# Substitutions in a nanobody against an Oceanobacillus peptidase

Target, a peptidase from Oceanobacillus: MGSLILSGGGGPKETLEINKYFVQNIDISKPLLYLPIAGNPDYRTYESSYDYMNNVFNPLGINEITMWVDIENKNIEDMKQFSAVYISGGNTFSLLNDLKSARFDAVLSQFLLEGGTIFGQSAGAIIFGNHIKILPDVNLNNVGLKNFNALNRVKNCCIWCHYKKEDHEMIEEAVIEYGHPIIAIPDGTAVILTDNRIRVIGSEPAYLFEEDKKELLTEETLNKMSSC

Starting nanobody (numbered sequentially along the chain): QVQLQESGGGLVQAGGSLRLSCAASGSFGSIIRDGWYRQAPGKQRELVAAILDDGSTDYANSVKGRFTISRDNAANTVYLQMNSLKPEDTAVYYCNVIAELRGGGFEDYWGQGTQVTVSS

Modelled complex:
Amino acid sequence: MGSLILSGGGGPKETLEINKYFVQNIDISKPLLYLPIAGNPDYRTYESSYDYMNNVFNPLGINEITMWVDIENKNIEDMKQFSAVYISGGNTFSLLNDLKSARFDAVLSQFLLEGGTIFGQSAGAIIFGNHIKILPDVNLNNVGLKNFNALNRVKNCCIWCHYKKEDHEMIEEAVIEYGHPIIAIPDGTAVILTDNRIRVIGSEPAYLFEEDKKELLTEETLNKMSSC
Amino acid sequence: QVQLQESGGGLVQAGGSLRLSCAASGSFGSIIRDGWYRQAPGKQRELVAAILDDGSTDYANSVKGRFTISRDNAANTVYLQMNSLKPEDTAVYYCNVIAELRGGGFEDYWGQGTQVTVSS
Repeated sequence: MGSLILSGGGGPKETLEINKYFVQNIDISKPLLYLPIAGNPDYRTYESSYDYMNNVFNPLGINEITMWVDIENKNIEDMKQFSAVYISGGNTFSLLNDLKSARFDAVLSQFLLEGGTIFGQSAGAIIFGNHIKILPDVNLNNVGLKNFNALNRVKNCCIWCHYKKEDHEMIEEAVIEYGHPIIAIPDGTAVILTDNRIRVIGSEPAYLFEEDKKELLTEETLNKMSSC
Repeated sequence: QVQLQESGGGLVQAGGSLRLSCAASGSFGSIIRDGWYRQAPGKQRELVAAILDDGSTDYANSVKGRFTISRDNAANTVYLQMNSLKPEDTAVYYCNVIAELRGGGFEDYWGQGTQVTVSS
């Protein structure tokens, strides 16, 4: 099976350890697929987003990056040229909507099953949780998404990115309201899932929130999770 | 909530220098873009300089070679070094920050503006 890398966010310096791990664990003789579709081209053009990816990954040994801004009619056969996919951050509601509309959520799931690696940054990480209904700003759902169920690759947990300790009470409330554990990932930290194993790498720990407790996220704490 | 505090404006003779600062505070994720815009009386707001989180920069042609944008990530502060100032640089200068929100998403934020006046 492939690997799923869920980054809490951060700029290139904050994510350097994560980016190095990613490059070291993929076949760099194949192009990297880059999906900037969570982004807003009014804030950063797709050309600038592409240049950003080259600036970050060329020094690490990635020399060919393919960017798809339109995923309609892309299927698993189109994925065979890639060993890895990078999904950048932005609007999680529009990202999930676009993936589902194109049935590309199923393509990403199949890519993982076939041994591919996916790096999800911020919104690109959140979509691998159980659902995205825990996100605090409902006004970001400007596309009118009605089905908040996501790809659910982390034992029914939801994903909270850019975690800071000030979020603690809000996350506790979301666990109670929606009934799913939440994995909270700070900037500069990633959760890695490979073959039913979990690792946390980066500058700070990640945390597992359940109804009545918060713990460091480890393979042990995730496996001992109350399934109530 | 992000708050932006600009400082460093004022009155200066033509040919002089000023350094503008914009400090970001509050509750936010990663900052992905900082920018300085300016608005002269009777004119539309225009981009002066921008810096992305990877360090790449963009400048308006009218300031290229004279102005330098830079960022102190530890202080969440962006600077605009303005050299060889001309009377036509007279404007209110606004800081703009695009930041990721906690839990995901992007928002842009604007400072209150700082006046720069270049006398002949």

All structures and binding outcomes here are computer predictions, not measurements.

## S30A + G105Q

Q: What happens with alanine in CDR1 and glutamine in CDR3?

A: Predicted affinity is lower, so the starting design remains the parent. Its Ser30 hydrogen bonds to target Asp187, and its Gly105 bonds backbone to backbone with target Gly90. The variant cannot be placed reliably; the lost hydroxyl or the added bulk could be responsible.

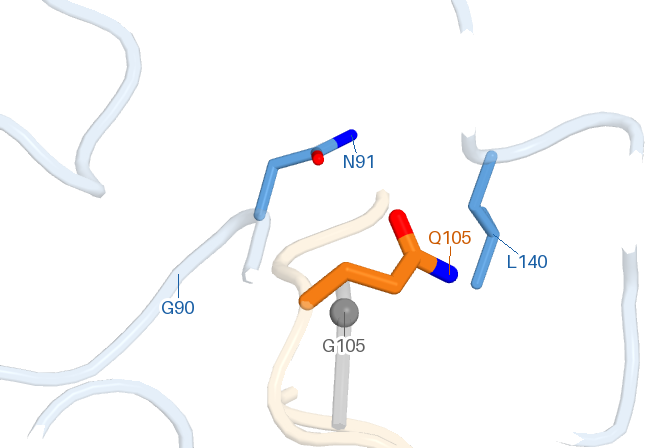
G105Q beside target Gly90, Asn91 and Leu140, with the old side chain gray, the new one orange and target residues blue. Each close-up shows one of several predicted models, with close polar atoms joined by dashes; the discussion ignores those that don't recur across predictions.

## I32F + I98V + L101R

Q: How does replacing three aliphatic side chains play out?

A: It is predicted to strengthen binding, and this variant becomes the parent. Binder Val98 and Arg101 still rest against target Tyr43 and Leu140 respectively, while position 32 now grazes target Tyr43 instead of Arg44. Elsewhere, binder Asp54 gains a salt bridge to target Arg44, and binder Arg33 settles against Tyr43. These gains may outweigh the loss of binder Gly105's backbone bond and the approach of binder Glu100 to the like-charged target Asp187.

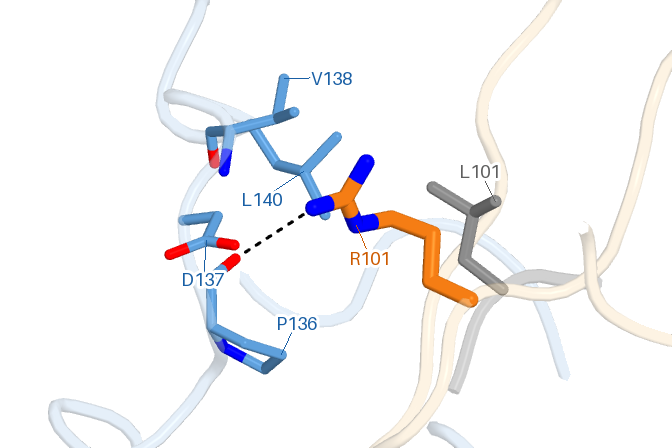
L101R beside target Asp137 and Leu140.

## S30A + D108N

Q: What if the binder gives up a hydroxyl and a negative charge?

A: This is expected to hurt badly. In the parent, Ser30 only brushes target Asp187, and Asp108 only brushes target Tyr43. The variant has no dependable structure, and such light contacts do not explain the drop.

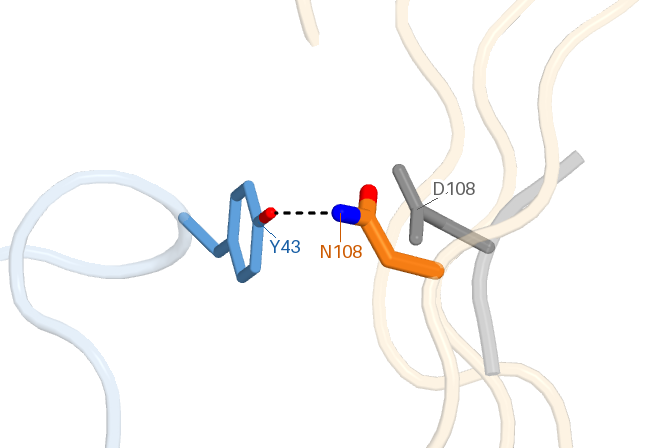
D108N beside target Tyr43.

## D54L

Q: Can leucine stand in for this CDR2 aspartate?

A: The substitution is predicted to be harmful. Binder Asp54 pairs with target Arg44 and lies against target Tyr52. Leucine has a similar shape but no charge, so the lost salt bridge is the likely cause, though the variant's placement is uncertain.

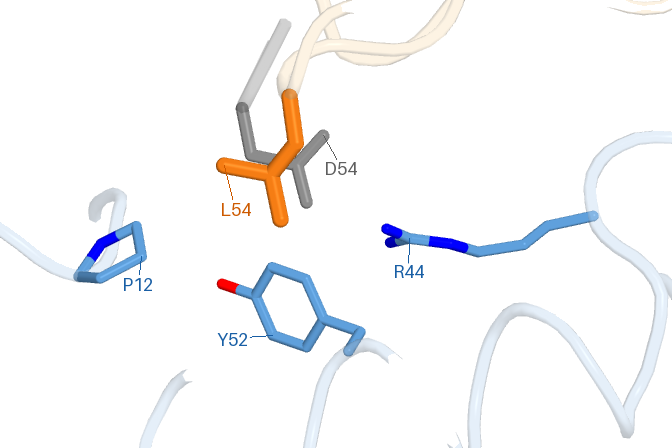
D54L among target Pro12, Arg44 and Tyr52.

## D54Y + G103P + G105S

Q: What about tyrosine in CDR2, with two CDR3 glycines replaced?

A: Predicted affinity is far lower, and no clear binding mode emerges. Tyrosine cannot keep the salt bridge to target Arg44. In the parent, Gly103 bonds to the backbone of target Cys161, and Gly105 skims target Gly90 and Leu140. Proline and serine may restrict the shapes this loop can take.

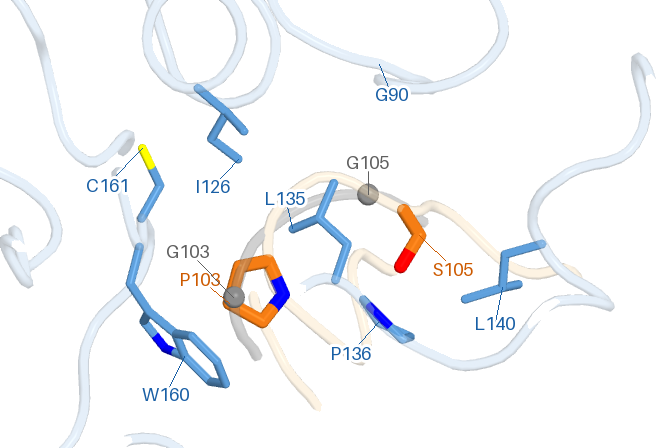
G103P and G105S near target Gly90, Leu140 and Cys161.

## L52F + R101L

Q: What comes of adding a ring at 52 and restoring leucine at 101?

A: The pair is predicted to be harmless but no real help, so the parent stays. Binder Phe52 keeps leucine's contact with target Arg44 and also reaches Tyr43, while binder Asp54 picks up target Pro12. Either side chain at 101 leans on target Leu140, probably through its hydrocarbon portion.

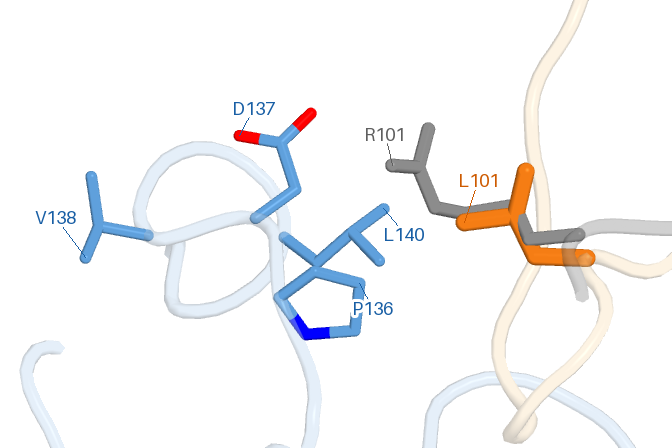
R101L beside target Asp137 and Leu140.

## R33F + D54I + F106N

Q: How does one substitution in each CDR fare?

A: The variant is expected to be a weaker binder. In the parent, Arg33 lies against target Tyr43 and hydrogen bonds to its backbone, Asp54 pairs with target Arg44, and Phe106 covers target Gly90. The new contacts are unclear, but phenylalanine and isoleucine cannot supply those polar interactions, and asparagine offers less packing surface.

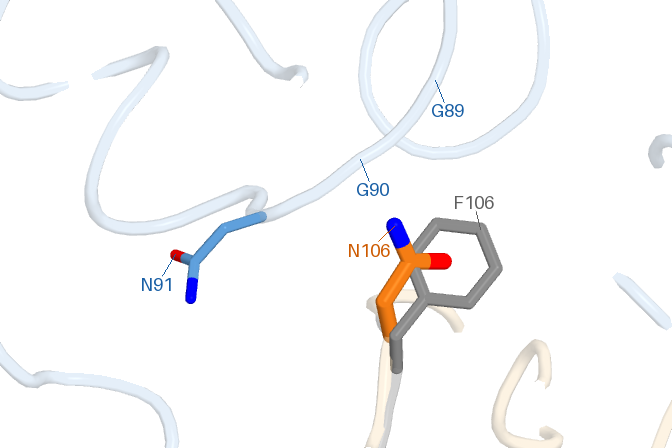
F106N beside target Gly89, Gly90 and Asn91.

## D54N + G104T

Q: What do two neutral, polar side chains do here?

A: They are predicted to weaken binding, and the resulting pose is unreliable. Asparagine keeps binder Asp54's size without its charge attraction to target Arg44. Binder Gly104 lightly touches target Ser122, Ile126, Leu140, Cys161 and His162, a space that branched threonine may crowd.

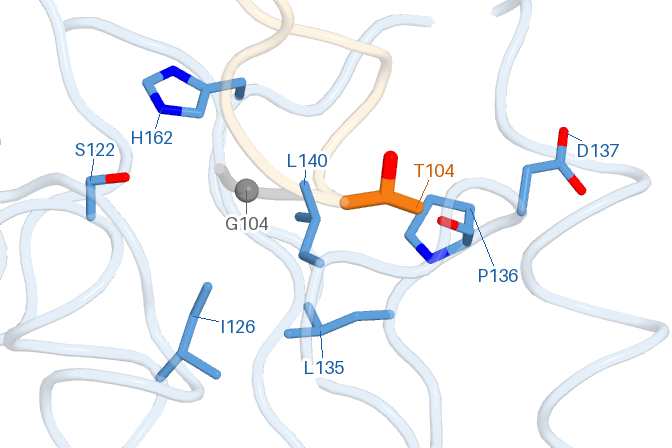
G104T laid onto the parent's pose, near target Ser122, Ile126, Leu140 and His162.

## R33K + G104F

Q: How about lysine for arginine, plus phenylalanine for glycine?

A: Together they are predicted to be very harmful. Lysine keeps the charge but may miss binder Arg33's bond to the backbone of target Tyr43, and a ring at 104 may not fit near target Ile126 and Leu140. Without a trustworthy structure, both ideas are tentative.

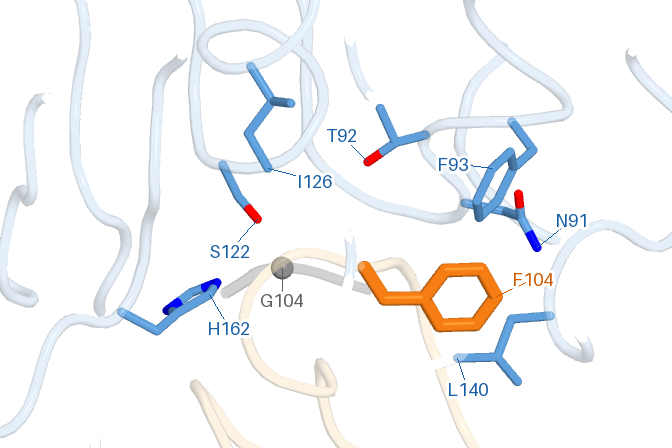
G104F among target Phe93, Ile126, Leu140 and His162.

## D54Q + V98G

Q: What follows from lengthening side chain 54 and removing side chain 98?

A: Predicted affinity is much lower, with no settled pose. Glutamine cannot form a salt bridge with target Arg44, and glycine lacks the carbons that binder Val98 sets against target Tyr43. Two adjacent target residues probably lose support at once.

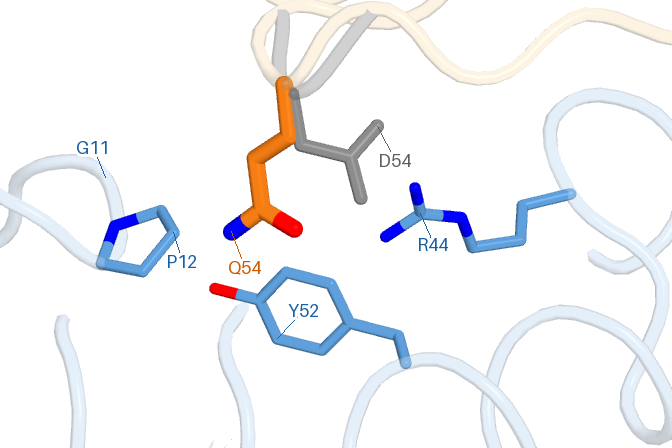
D54Q laid onto the parent's pose, near target Pro12, Arg44 and Tyr52.

## V98D

Q: Does aspartate suit position 98?

A: It is expected to hurt severely. Binder Val98 gives target Tyr43 a nonpolar surface. The variant's geometry is uncertain, but a carboxylate there would probably have to shed water with little compensation.

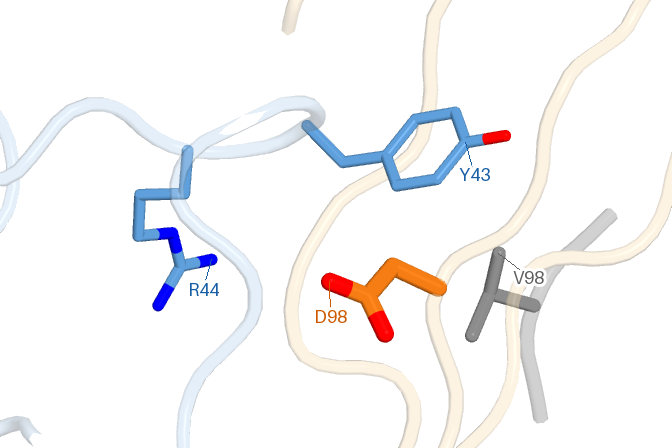
V98D beside target Tyr43 and Arg44.

## E100Y + G104A

Q: What happens with tyrosine and alanine in CDR3?

A: Predicted affinity is higher, and both carry forward. Binder Glu100 hydrogen bonds to target His162 but sits near the like-charged Asp187; Tyr100 instead rests on target Gly90 and His162 and bonds to Ser122. Binder Ala104 turns glycine's light contacts into packing against target Leu140, and adds a backbone hydrogen bond to target Asn91.

The neighbors shift too: binder Gly103 trades target Cys161 for Thr92, and binder Arg102 packs against target Trp160 instead of Asp167. The loop seems to fit better, though neither substitution can take the credit alone.

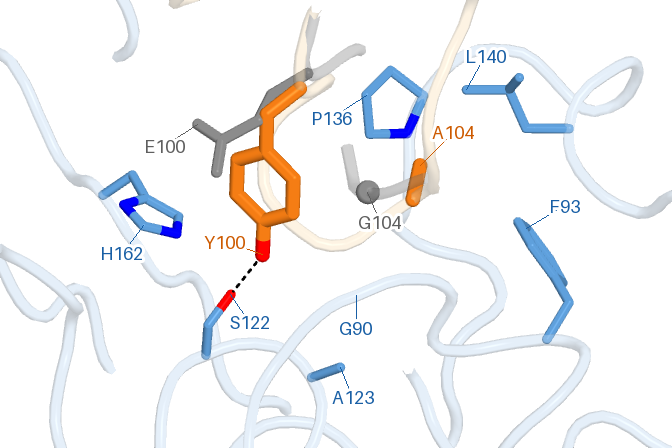
E100Y and G104A near target Gly90, Ser122, Leu140 and His162, with the old binder laid onto the new pose.

## D54L

Q: How does leucine at 54 fare in the new parent?

A: It is predicted to weaken binding sharply, leaving no credible pose. The parent's Asp54 still engages target Arg44 and Tyr52, and the altered CDR3 apparently cannot make up for losing that salt bridge.

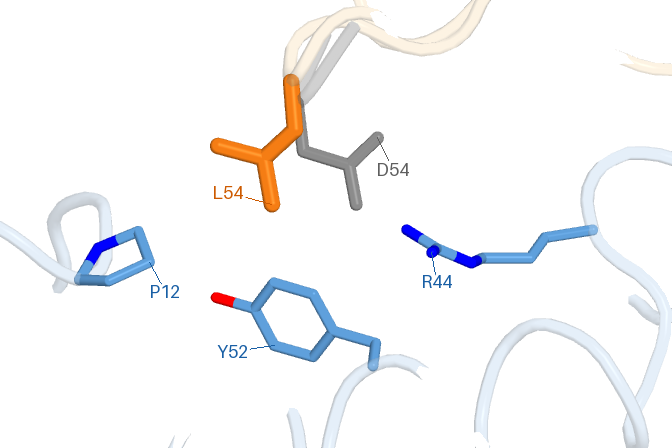
D54L laid onto the parent's pose, among target Pro12, Arg44 and Tyr52.

## R33F + R101N + G103M

Q: What if two arginines go and methionine replaces a glycine?

A: The variant is expected to be a far weaker binder, and its contacts are unresolved. The substitutions put at risk binder Arg33's bond to target Tyr43, binder Arg101's packing against target Leu140, and binder Gly103's backbone bonds to target Thr92. Any of these could matter.

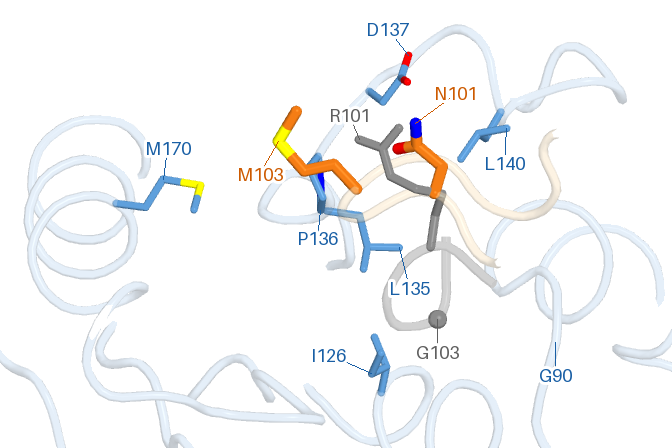
G103M and R101N laid onto the parent's pose, near target Ile126, Asp137 and Leu140.

## Y100D

Q: What does a short acid do in place of the ring at 100?

A: It is predicted to be helpful, and the variant becomes the parent. Binder Asp100 gives up tyrosine's packing and hydrogen bond, only grazing target Ser122 and His162. Meanwhile binder Arg101 meets target Asp137, and binder Ala104 moves its backbone bond from target Asn91 to Thr92. A shorter side chain may let the loop settle, which also suggests that removing Glu100's charge does not explain the earlier gain.

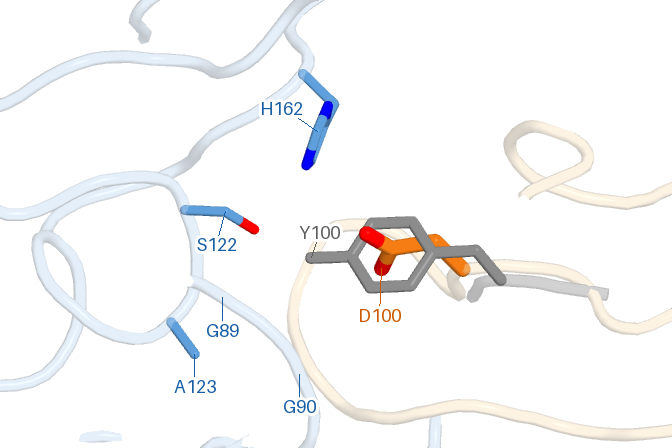
Y100D beside target Gly90, Ser122 and His162.

## L52F + D108E

Q: How does phenylalanine at 52 combine with a longer acid at 108?

A: The pair is expected to help, and both are kept. Binder Phe52 rests on target Arg44 as leucine does, and binder Glu108 retains aspartate's packing and hydrogen bond with target Tyr43. These unchanged contacts do not explain the gain.

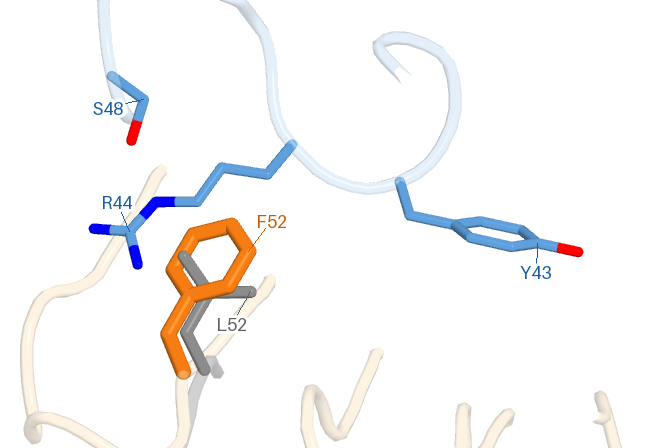
L52F beside target Tyr43, Arg44 and Ser48.

## I32F + L52F + I98V + E100D + L101R + G104A + D108E

The best design carries these substitutions. Its interface is modelled with confidence, and its predicted affinity is far higher than the starting nanobody's.

Final sequence: QVQLQESGGGLVQAGGSLRLSCAASGSFGSIFRDGWYRQAPGKQRELVAAIFDDGSTDYANSVKGRFTISRDNAANTVYLQMNSLKPEDTAVYYCNVVADRRGAGFEEYWGQGTQVTVSS

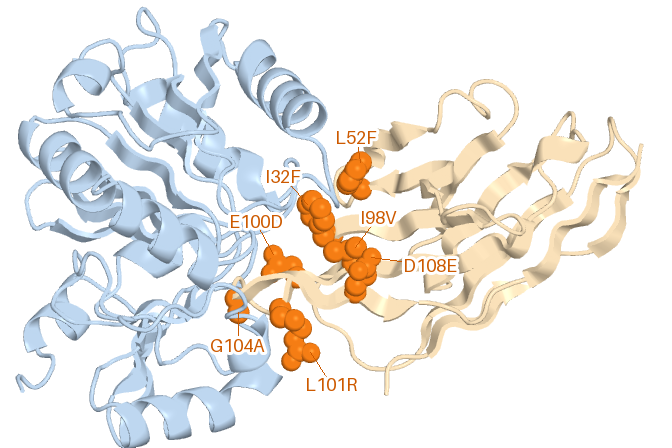
The whole final complex, with the target pale blue, the binder pale orange and side chains that differ from the start as orange spheres.

## What this target wants

The predictions favor a binder that surrounds target Tyr43 and Arg44. The clearest preferences, each tested alone, are an acid at binder position 54 to pair with Arg44 and a nonpolar residue such as valine at 98 against Tyr43. Binder Phe32 and Phe52 add aromatic packing, and binder Arg33, Ser56 and Glu108 add hydrogen bonds, though their individual worth is untested.

In the binder's CDR3, the predictions favor short aspartate at 100 and small residues at 103 to 105, where Gly103, Ala104 and Gly105 bond to the backbone of target Thr92 and Gly90. On one side, binder Arg101 and Arg102 pair with target Asp137; on the other, binder Phe106 covers target Tyr43 and Gly90.

The predictions argue against removing the charge at binder position 54 or adding an acid at 98. With less certainty, since these substitutions come only in combinations, they also disfavor replacing binder Ser30 or Arg33, neutralizing position 108, and putting anything larger than alanine at 103 to 105.